Biochemist: The target is kynurenine formamidase from Methanococcus.

Target sequence: MVEERIINLSHEIKNFVYPNDPEFIVKTKKNGKYSVSELNMGVHTGTHIDYPMHVGLTNEKFENVFGKGYCVSLENMNDFFKNAPKNLEILLIKTDFSKYWEDPEYFEKECDIENHVEKLISMNLKAVGIDCCSIGNFSVHEKLLSSKIKIIENMKNLEILENKTFKFFGFPLNIEKIDGSPINAVAFL

Starting minibinder: MEPKYAMTVRLSDDGRQWIVDLRHDDDGHIEYLTFYFANVPEGRALLRAFLKEARRAIRAENA

The predicted pose of the binder on its target:
Amino acid sequence: MVEERIINLSHEIKNFVYPNDPEFIVKTKKNGKYSVSELNMGVHTGTHIDYPMHVGLTNEKFENVFGKGYCVSLENMNDFFKNAPKNLEILLIKTDFSKYWEDPEYFEKECDIENHVEKLISMNLKAVGIDCCSIGNFSVHEKLLSSKIKIIENMKNLEILENKTFKFFGFPLNIEKIDGSPINAVAFL
Amino acid sequence: MEPKYAMTVRLSDDGRQWIVDLRHDDDGHIEYLTFYFANVPEGRALLRAFLKEARRAIRAENA
């Protein structure tokens, strides 16, 4: 039986933007034989990571995000806490809202993990990821980020990882003094 | 037939980054993934961990 073992978790970045966030714009010019482009975008557009600056806190030293991962569906969170894998570093929460990606309806499909935040903090995770446009309200963001837990939003393909352990690798852009970044994320089963 | 995954690893022209290109061919649907690793001790350690996992997965998938 053939199964997929390298799972791309990041959407292609395009002009599909949360309401009132900065527009995605590419301007290309010829420079001799080369094409040279300017990119304008919000740093929370597409699959992205939130940093403490997003909620008015001070950022940590830049680092890539990698480690032992597990994926759980949102409706199964309470059962997950009873039997969580040991030494888990990254938790991905599957909502299945990625099926609405590029449909304007997608941005209306917010989720809320507020009831789970304290338990997530107790797990000493490096990051929590989700396949919808927001993990929760300001309080959820603030509690996670102040606890040094990074947040990854707008992920895809989490259904392939549900109830499995894997190796997670996330590569944000290394941009000085910024509240978030696009992230290129992959899982190895 | 082409393998489902092909991977190349190269050093950037300025020597500052290692570049890993993955090409995935899913029955004619081609996907490209590219990853960058700073050419410093921490980046090279991450590159080694990444390549270990990628090579294991590619061998299993192409077998």
């Amino acid at each position: 039986m053939v199964e997929e073992r390298i799972i791309n978790l990041s959407h292609e970045i395009k002009n599909f933007v949360y309401p009132n966030d900065p527009e995605f714009i590419v301007k290309t010019k010829k420079n001799g034989k080369y094409s040279v482009s300017e990119l304008n975008m919000g740093v929370h557009t597409g699959t992205h990571i939130d940093y403490p600056m997003h909620v008015g806190l001070t950022n940590e030293k830049f680092e890539n995000v990698f480690g032992k991962g597990y994926c759980v569906s949102l409706e199964n969170m309470n059962d997950f806490f009873k039997n969580a894998p040991k030494n888990l570093e990254i938790l991905l929460i599957k909502t299945d809202f990625s099926k609405y990606w590029e449909d304007p309806e997608y941005f209306e499909k917010e989720c809320d993990i507020e009831n789970h935040v304290e338990k997530l903090i107790s797990m000493n995770l490096k990051a929590v990821g989700i396949d919808c446009c927001s993990i929760g309200n300001f309080s959820v963001h603030e509690k996670l980020l102040s606890s040094k837990i990074k947040i990854i939003e707008n992920m895809k393909n989490l259904e392939i990882l549900e109830n499995k352990t894997f190796k997670f690798f996330g590569f944000p852009l290394n941009i000085e003094k910024i509240d978030g970044s696009p992230i290129n994320a992959v899982a190895f089963l | 037939m082409e393998p489902k995954y092909a991977m190349t690893v190269r050093l950037s022209d300025d020597g500052r980054q290692w570049i890993v290109d993955l090409r995935h061919d899913d029955d004619g649907h081609i996907e490209y993934l590219t990853f960058y690793f700073a050419n410093v001790p921490e980046g090279r350690a991450l590159l080694r961990a990444f390549l270990k996992e990628a090579r294991r997965a590619i061998r299993a998938e192409n077998a």

Structural biologist: Every structure and outcome here comes from computation, not measurement.

Biochemist: In the first trial, is binding impaired by Glu53Leu in the binder?

Structural biologist: Yes, severely, by prediction. Glu53, on the binder's helix, lies against the target's Lys167, Phe169 and Phe188 and forms a salt bridge with that lysine. Leucine gives no credible bound structure, suggesting that a greasy side chain cannot replace the acid. The starting design remains the parent.

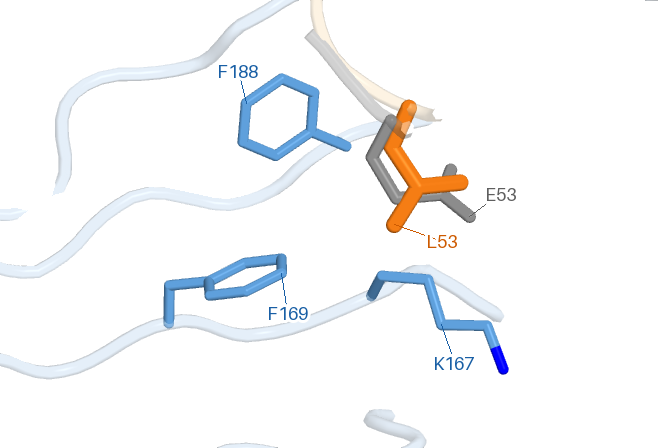
Glu53Leu near target Lys167, Phe169 and Phe188, with the old side chain gray, the new one orange and target residues blue. Dashes in these pictures mark polar contacts in a single prediction; only those that persist from model to model count as bonds in the text.

Biochemist: Is Lys4Ala an upgrade over the parent?

Structural biologist: No, it's a predicted sideways move, and Lys4 stays. This loop lysine only grazes the target's Val2, so little is lost when alanine falls short of it.

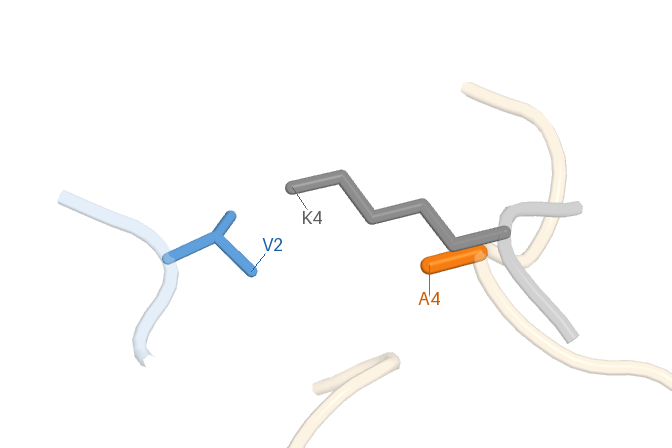
Lys4Ala beside target Val2.

Biochemist: What happens to binding with Ala54Lys?

Structural biologist: Predicted binding drops sharply. The helix's Ala54 sits against the target's Phe188, and with lysine the complex has no reliable arrangement. A long, charged side chain probably cannot fit this close, hydrophobic spot.

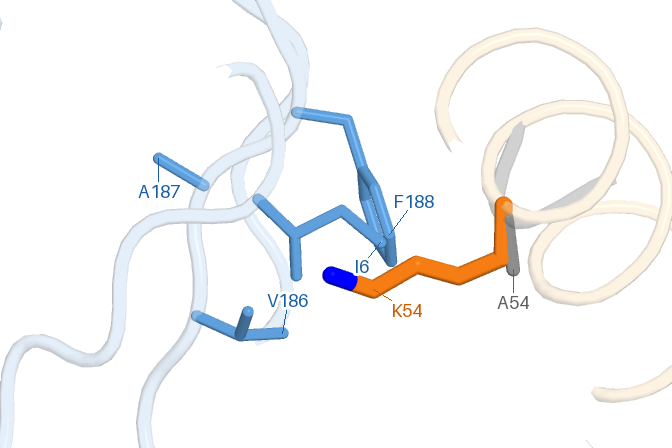
Ala54Lys laid onto the parent's pose, near target Ile6, Val186 and Phe188.

Biochemist: Is Glu31Asp tolerated without loss of affinity?

Structural biologist: Yes, computed affinity is about unchanged. Glu31, on the binder's third strand, touches and hydrogen-bonds to the target's Asn8. The shorter aspartate makes no lasting contact, so that bond seems dispensable. The parent keeps glutamate.

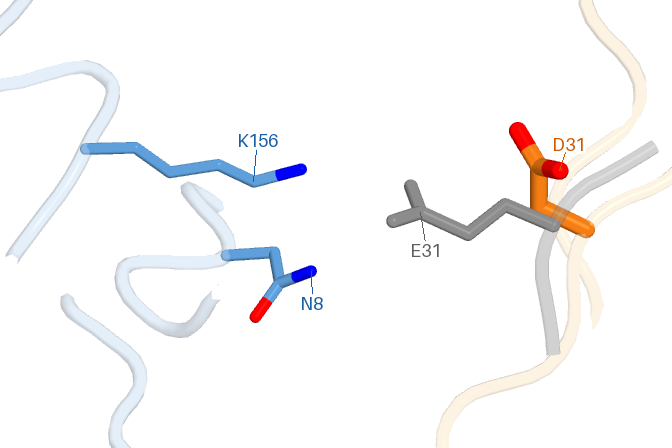
Glu31Asp near target Asn8 and Lys156.

Biochemist: Does Thr34Gln impair binding?

Structural biologist: No, it's preserved in the prediction, though the change isn't kept. This third-strand position hydrogen-bonds to the target's Asn184 through its backbone, which glutamine does just as threonine does.

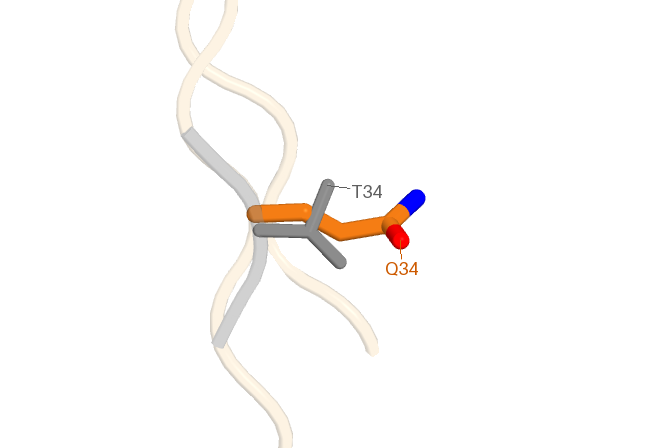
Thr34Gln, with no target residue close enough to draw.

Biochemist: Next door, is Phe35Trp an upgrade?

Structural biologist: No, modelled binding is about level, so phenylalanine stays. Phe35 rests on the target's Phe171, Asn184 and Val186. Tryptophan keeps the two hydrophobic partners, perhaps the ones that matter, and loses Asn184. Elsewhere, binder Glu61 meets target Arg5, while binder Tyr5 loses its hydrogen bond to the target's Ile6 backbone.

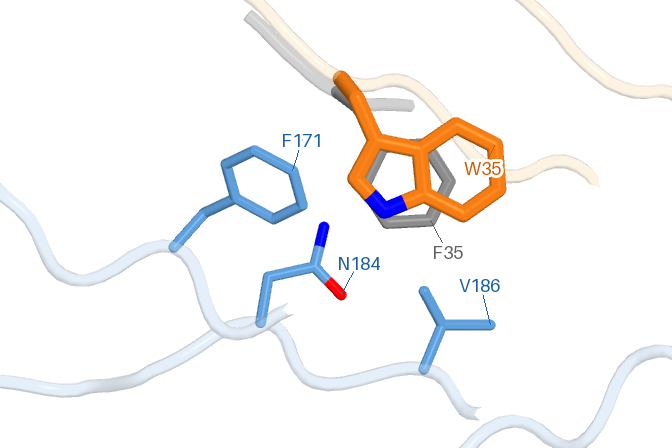
Phe35Trp near target Phe171, Asn184 and Val186.

Biochemist: Suppose we introduce Ala57Val. What happens?

Structural biologist: Predicted binding increases, and this becomes the parent. Alanine at this helix position touches the target's Arg5 and Ile6; valine also reaches Glu4, plausibly filling spare room. The binder's Arg56 trades an unfavorable approach to target Arg5 for a salt bridge with Glu4. Binder Glu61 also meets Glu4, while Ala60 leaves Arg5.

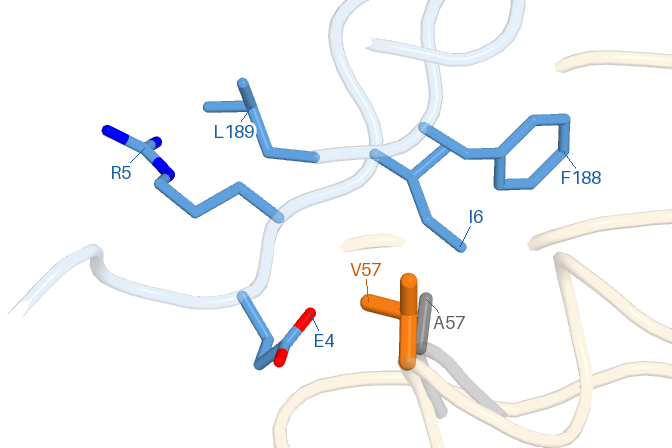
Ala57Val near target Glu4, Arg5, Ile6 and Phe188.

Biochemist: Is Phe50Ile tolerated?

Structural biologist: No, expected affinity falls steeply. From the helix, Phe50 nestles against three target rings, Phe169, Phe171 and Phe188. Isoleucine yields no convincing complex. It is smaller and branches near the backbone, so it probably cannot cover that aromatic patch.

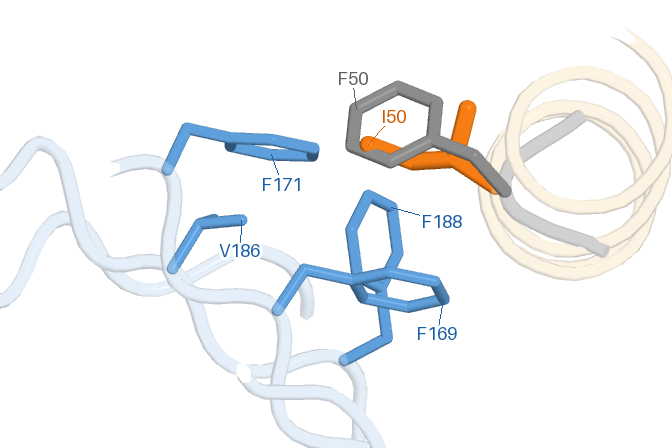
Phe50Ile near target Phe169, Phe171 and Phe188.

Biochemist: And is binding impaired by Phe50Leu?

Structural biologist: Yes, the prediction is weaker, though less drastically. Leucine still reaches all three rings, but contacts shift around it: binder Tyr5 moves its hydrogen bond from the target's Ile6 backbone to Arg5's, and binder Phe35 leaves Asn184. Both replacements suggest that hydrophobicity alone is less suitable than a broad, flat ring. Phe50 stays.

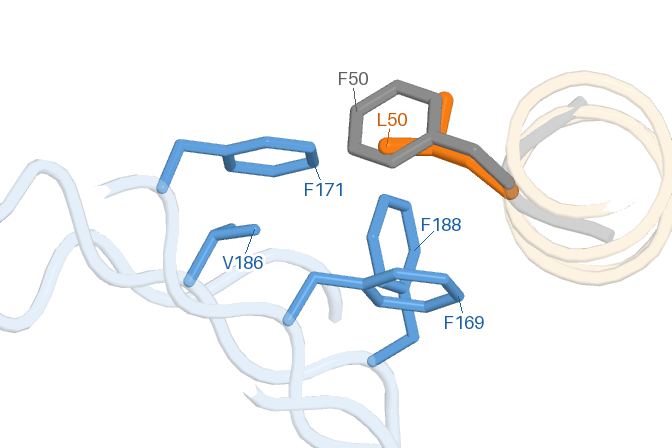
Phe50Leu near target Phe169, Phe171 and Phe188.

Biochemist: Is Glu61Ala an upgrade over the parent?

Structural biologist: Yes, a predicted upgrade, and it's carried forward. Glu61, near the helix's end, touches the target's Glu4 and hydrogen-bonds to its backbone, but also sits close to the target's Glu3. Alanine merely brushes Glu4. Relief from charge repulsion apparently outweighs the lost bond.

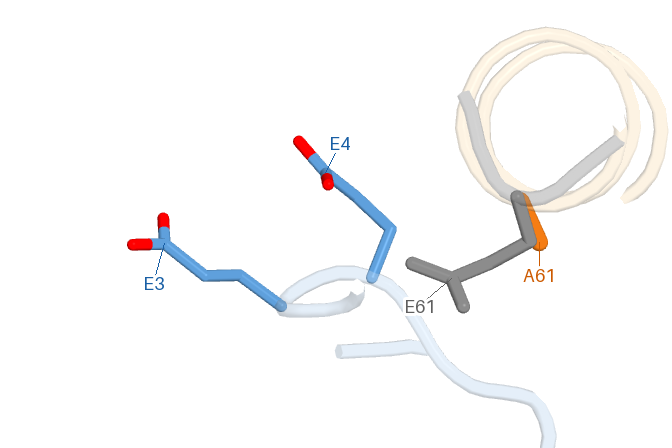
Glu61Ala near target Glu3 and Glu4.

Biochemist: What does Val57Met do to binding?

Structural biologist: It decreases greatly in the prediction. Valine now fits among the target's Glu4, Arg5, Ile6 and Phe188, whereas methionine leaves no trustworthy binding mode. The space seems to take a little more than alanine, but not a long chain. Valine stays.

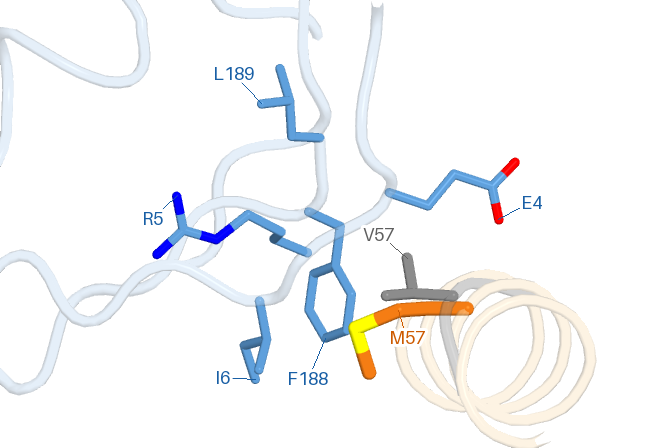
Val57Met near target Glu4, Arg5, Ile6 and Phe188.

Biochemist: Is His24Leu tolerated without loss of affinity?

Structural biologist: Yes, and computed affinity even improves, making this the parent. His24, on the binder's second strand, has no consistent target contact. Leucine reaches the target's Ile6, and that hydrophobic pairing may explain the gain. Binder Glu31 also gains a salt bridge with target Lys156, and Tyr5 settles against target Arg5, although binder Lys4 comes near that like charge.

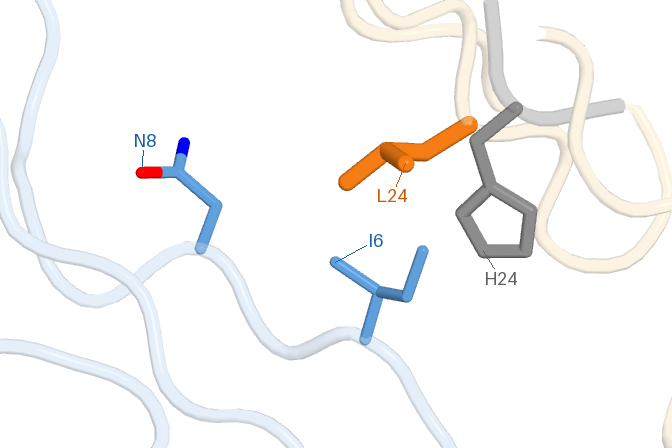
His24Leu near target Ile6 and Asn8.

Biochemist: Is binding impaired by Arg16Lys?

Structural biologist: No, predicted binding is preserved. Neither residue engages the target from this binder loop, and the charge is the same. The parent keeps arginine.

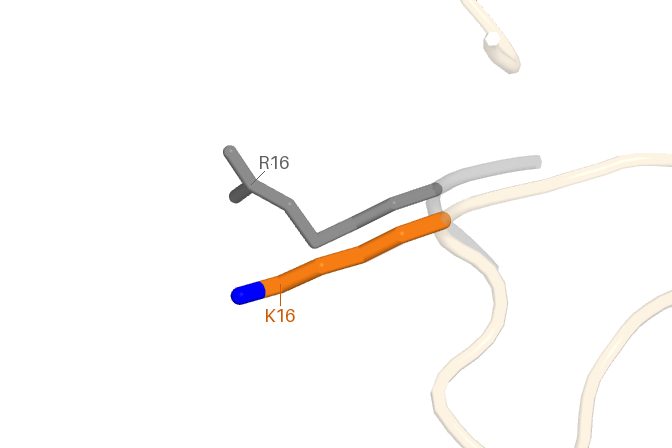
Arg16Lys, with no target residue close enough to draw.

Biochemist: Is Ala61Arg an upgrade?

Structural biologist: Yes, by prediction, and it's the new parent. Where alanine skims the target's Glu4, arginine lies against it. Positive charge plausibly suits this acidic stretch, though Arg61 shows no salt bridge. Binder Lys4 loses both a salt bridge to target Glu3 and its proximity to Arg5, and Tyr5 loses its bond to the target's Ile6 backbone, so the cause isn't clear-cut.

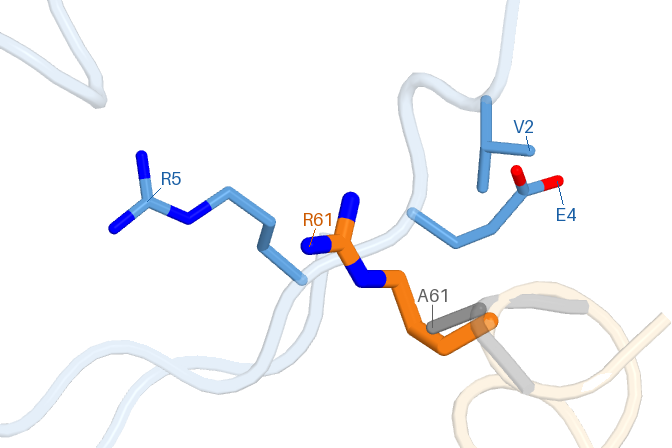
Ala61Arg near target Val2, Glu4 and Arg5.

Biochemist: What happens if we introduce Asp21Ser?

Structural biologist: Modelled binding stays put, as does the parent. Neither aspartate nor serine at this second-strand position holds any contact with the target.

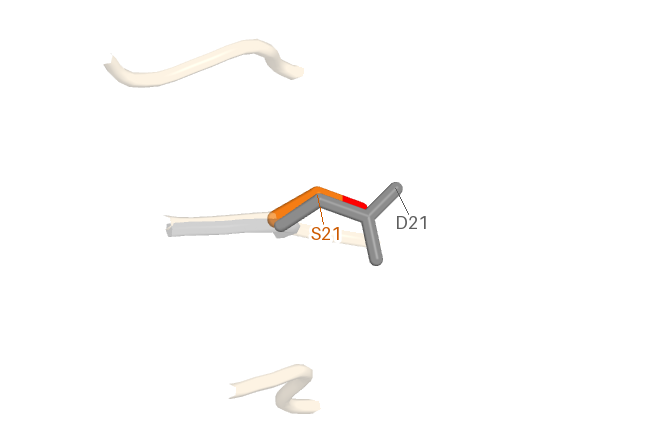
Asp21Ser, with no target residue close enough to draw.

Biochemist: Is Ala49Glu tolerated?

Structural biologist: Yes, with expected affinity about unchanged, so it isn't adopted. Both residues touch the target's Phe66 and Phe169 from the helix. Perhaps glutamate lays its carbon chain on the rings and keeps its charge in water.

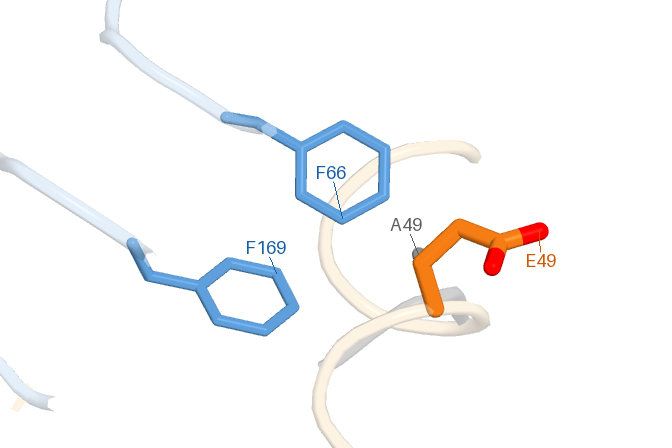
Ala49Glu near target Phe66 and Phe169.

Biochemist: Does Phe35His impair binding?

Structural biologist: Yes, predicted binding weakens, and phenylalanine stays. Histidine keeps the target's Phe171 but loses Asn184 and Val186. Since tryptophan also gives up Asn184 without penalty, the likelier cost is a smaller, more polar ring that misses Val186.

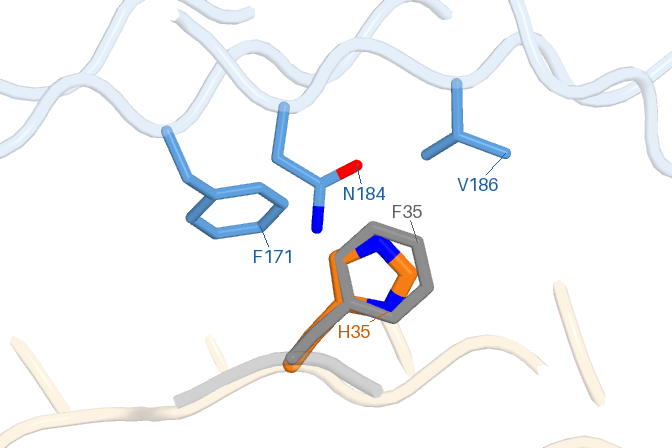
Phe35His near target Phe171, Asn184 and Val186.

Biochemist: Which design comes out best overall?

Structural biologist: The one carrying His24Leu, Ala57Val and Glu61Arg, the last by way of alanine. It is predicted to bind far better than the start, with a confidently modelled interface.

Final sequence: MEPKYAMTVRLSDDGRQWIVDLRLDDDGHIEYLTFYFANVPEGRALLRAFLKEARRVIRARNA

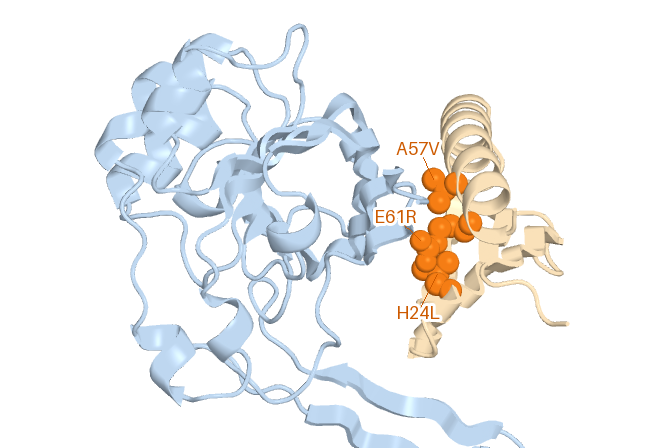
The final complex, with the target pale blue, the binder pale orange and side chains that differ from the start as orange spheres.

Biochemist: So what does this target want from a binder?

Structural biologist: The predictions favor hydrophobic cover for its strand surface of Phe169, Phe171, Val186 and Phe188. On the binder, that means phenylalanine at 50, a large aromatic at 35 and little alanine at 54. Leu46 and Phe37 also touch this patch, but are untested. Glutamate is favored over leucine at 53, although its salt bridge to target Lys167 is absent from the final model.

Around the target's Ile6, they favor leucine at binder position 24 and compact valine at 57. Beside its Glu3 and Glu4, position 61 does best with arginine, then alanine, then glutamate. Binder positions 4, 16, 21, 31, 34 and 49 accept the one replacement tried at each.

They argue against long side chains at 54 or 57, aliphatic substitutes at 50, histidine at 35, and an acid facing the target's acidic N-terminus.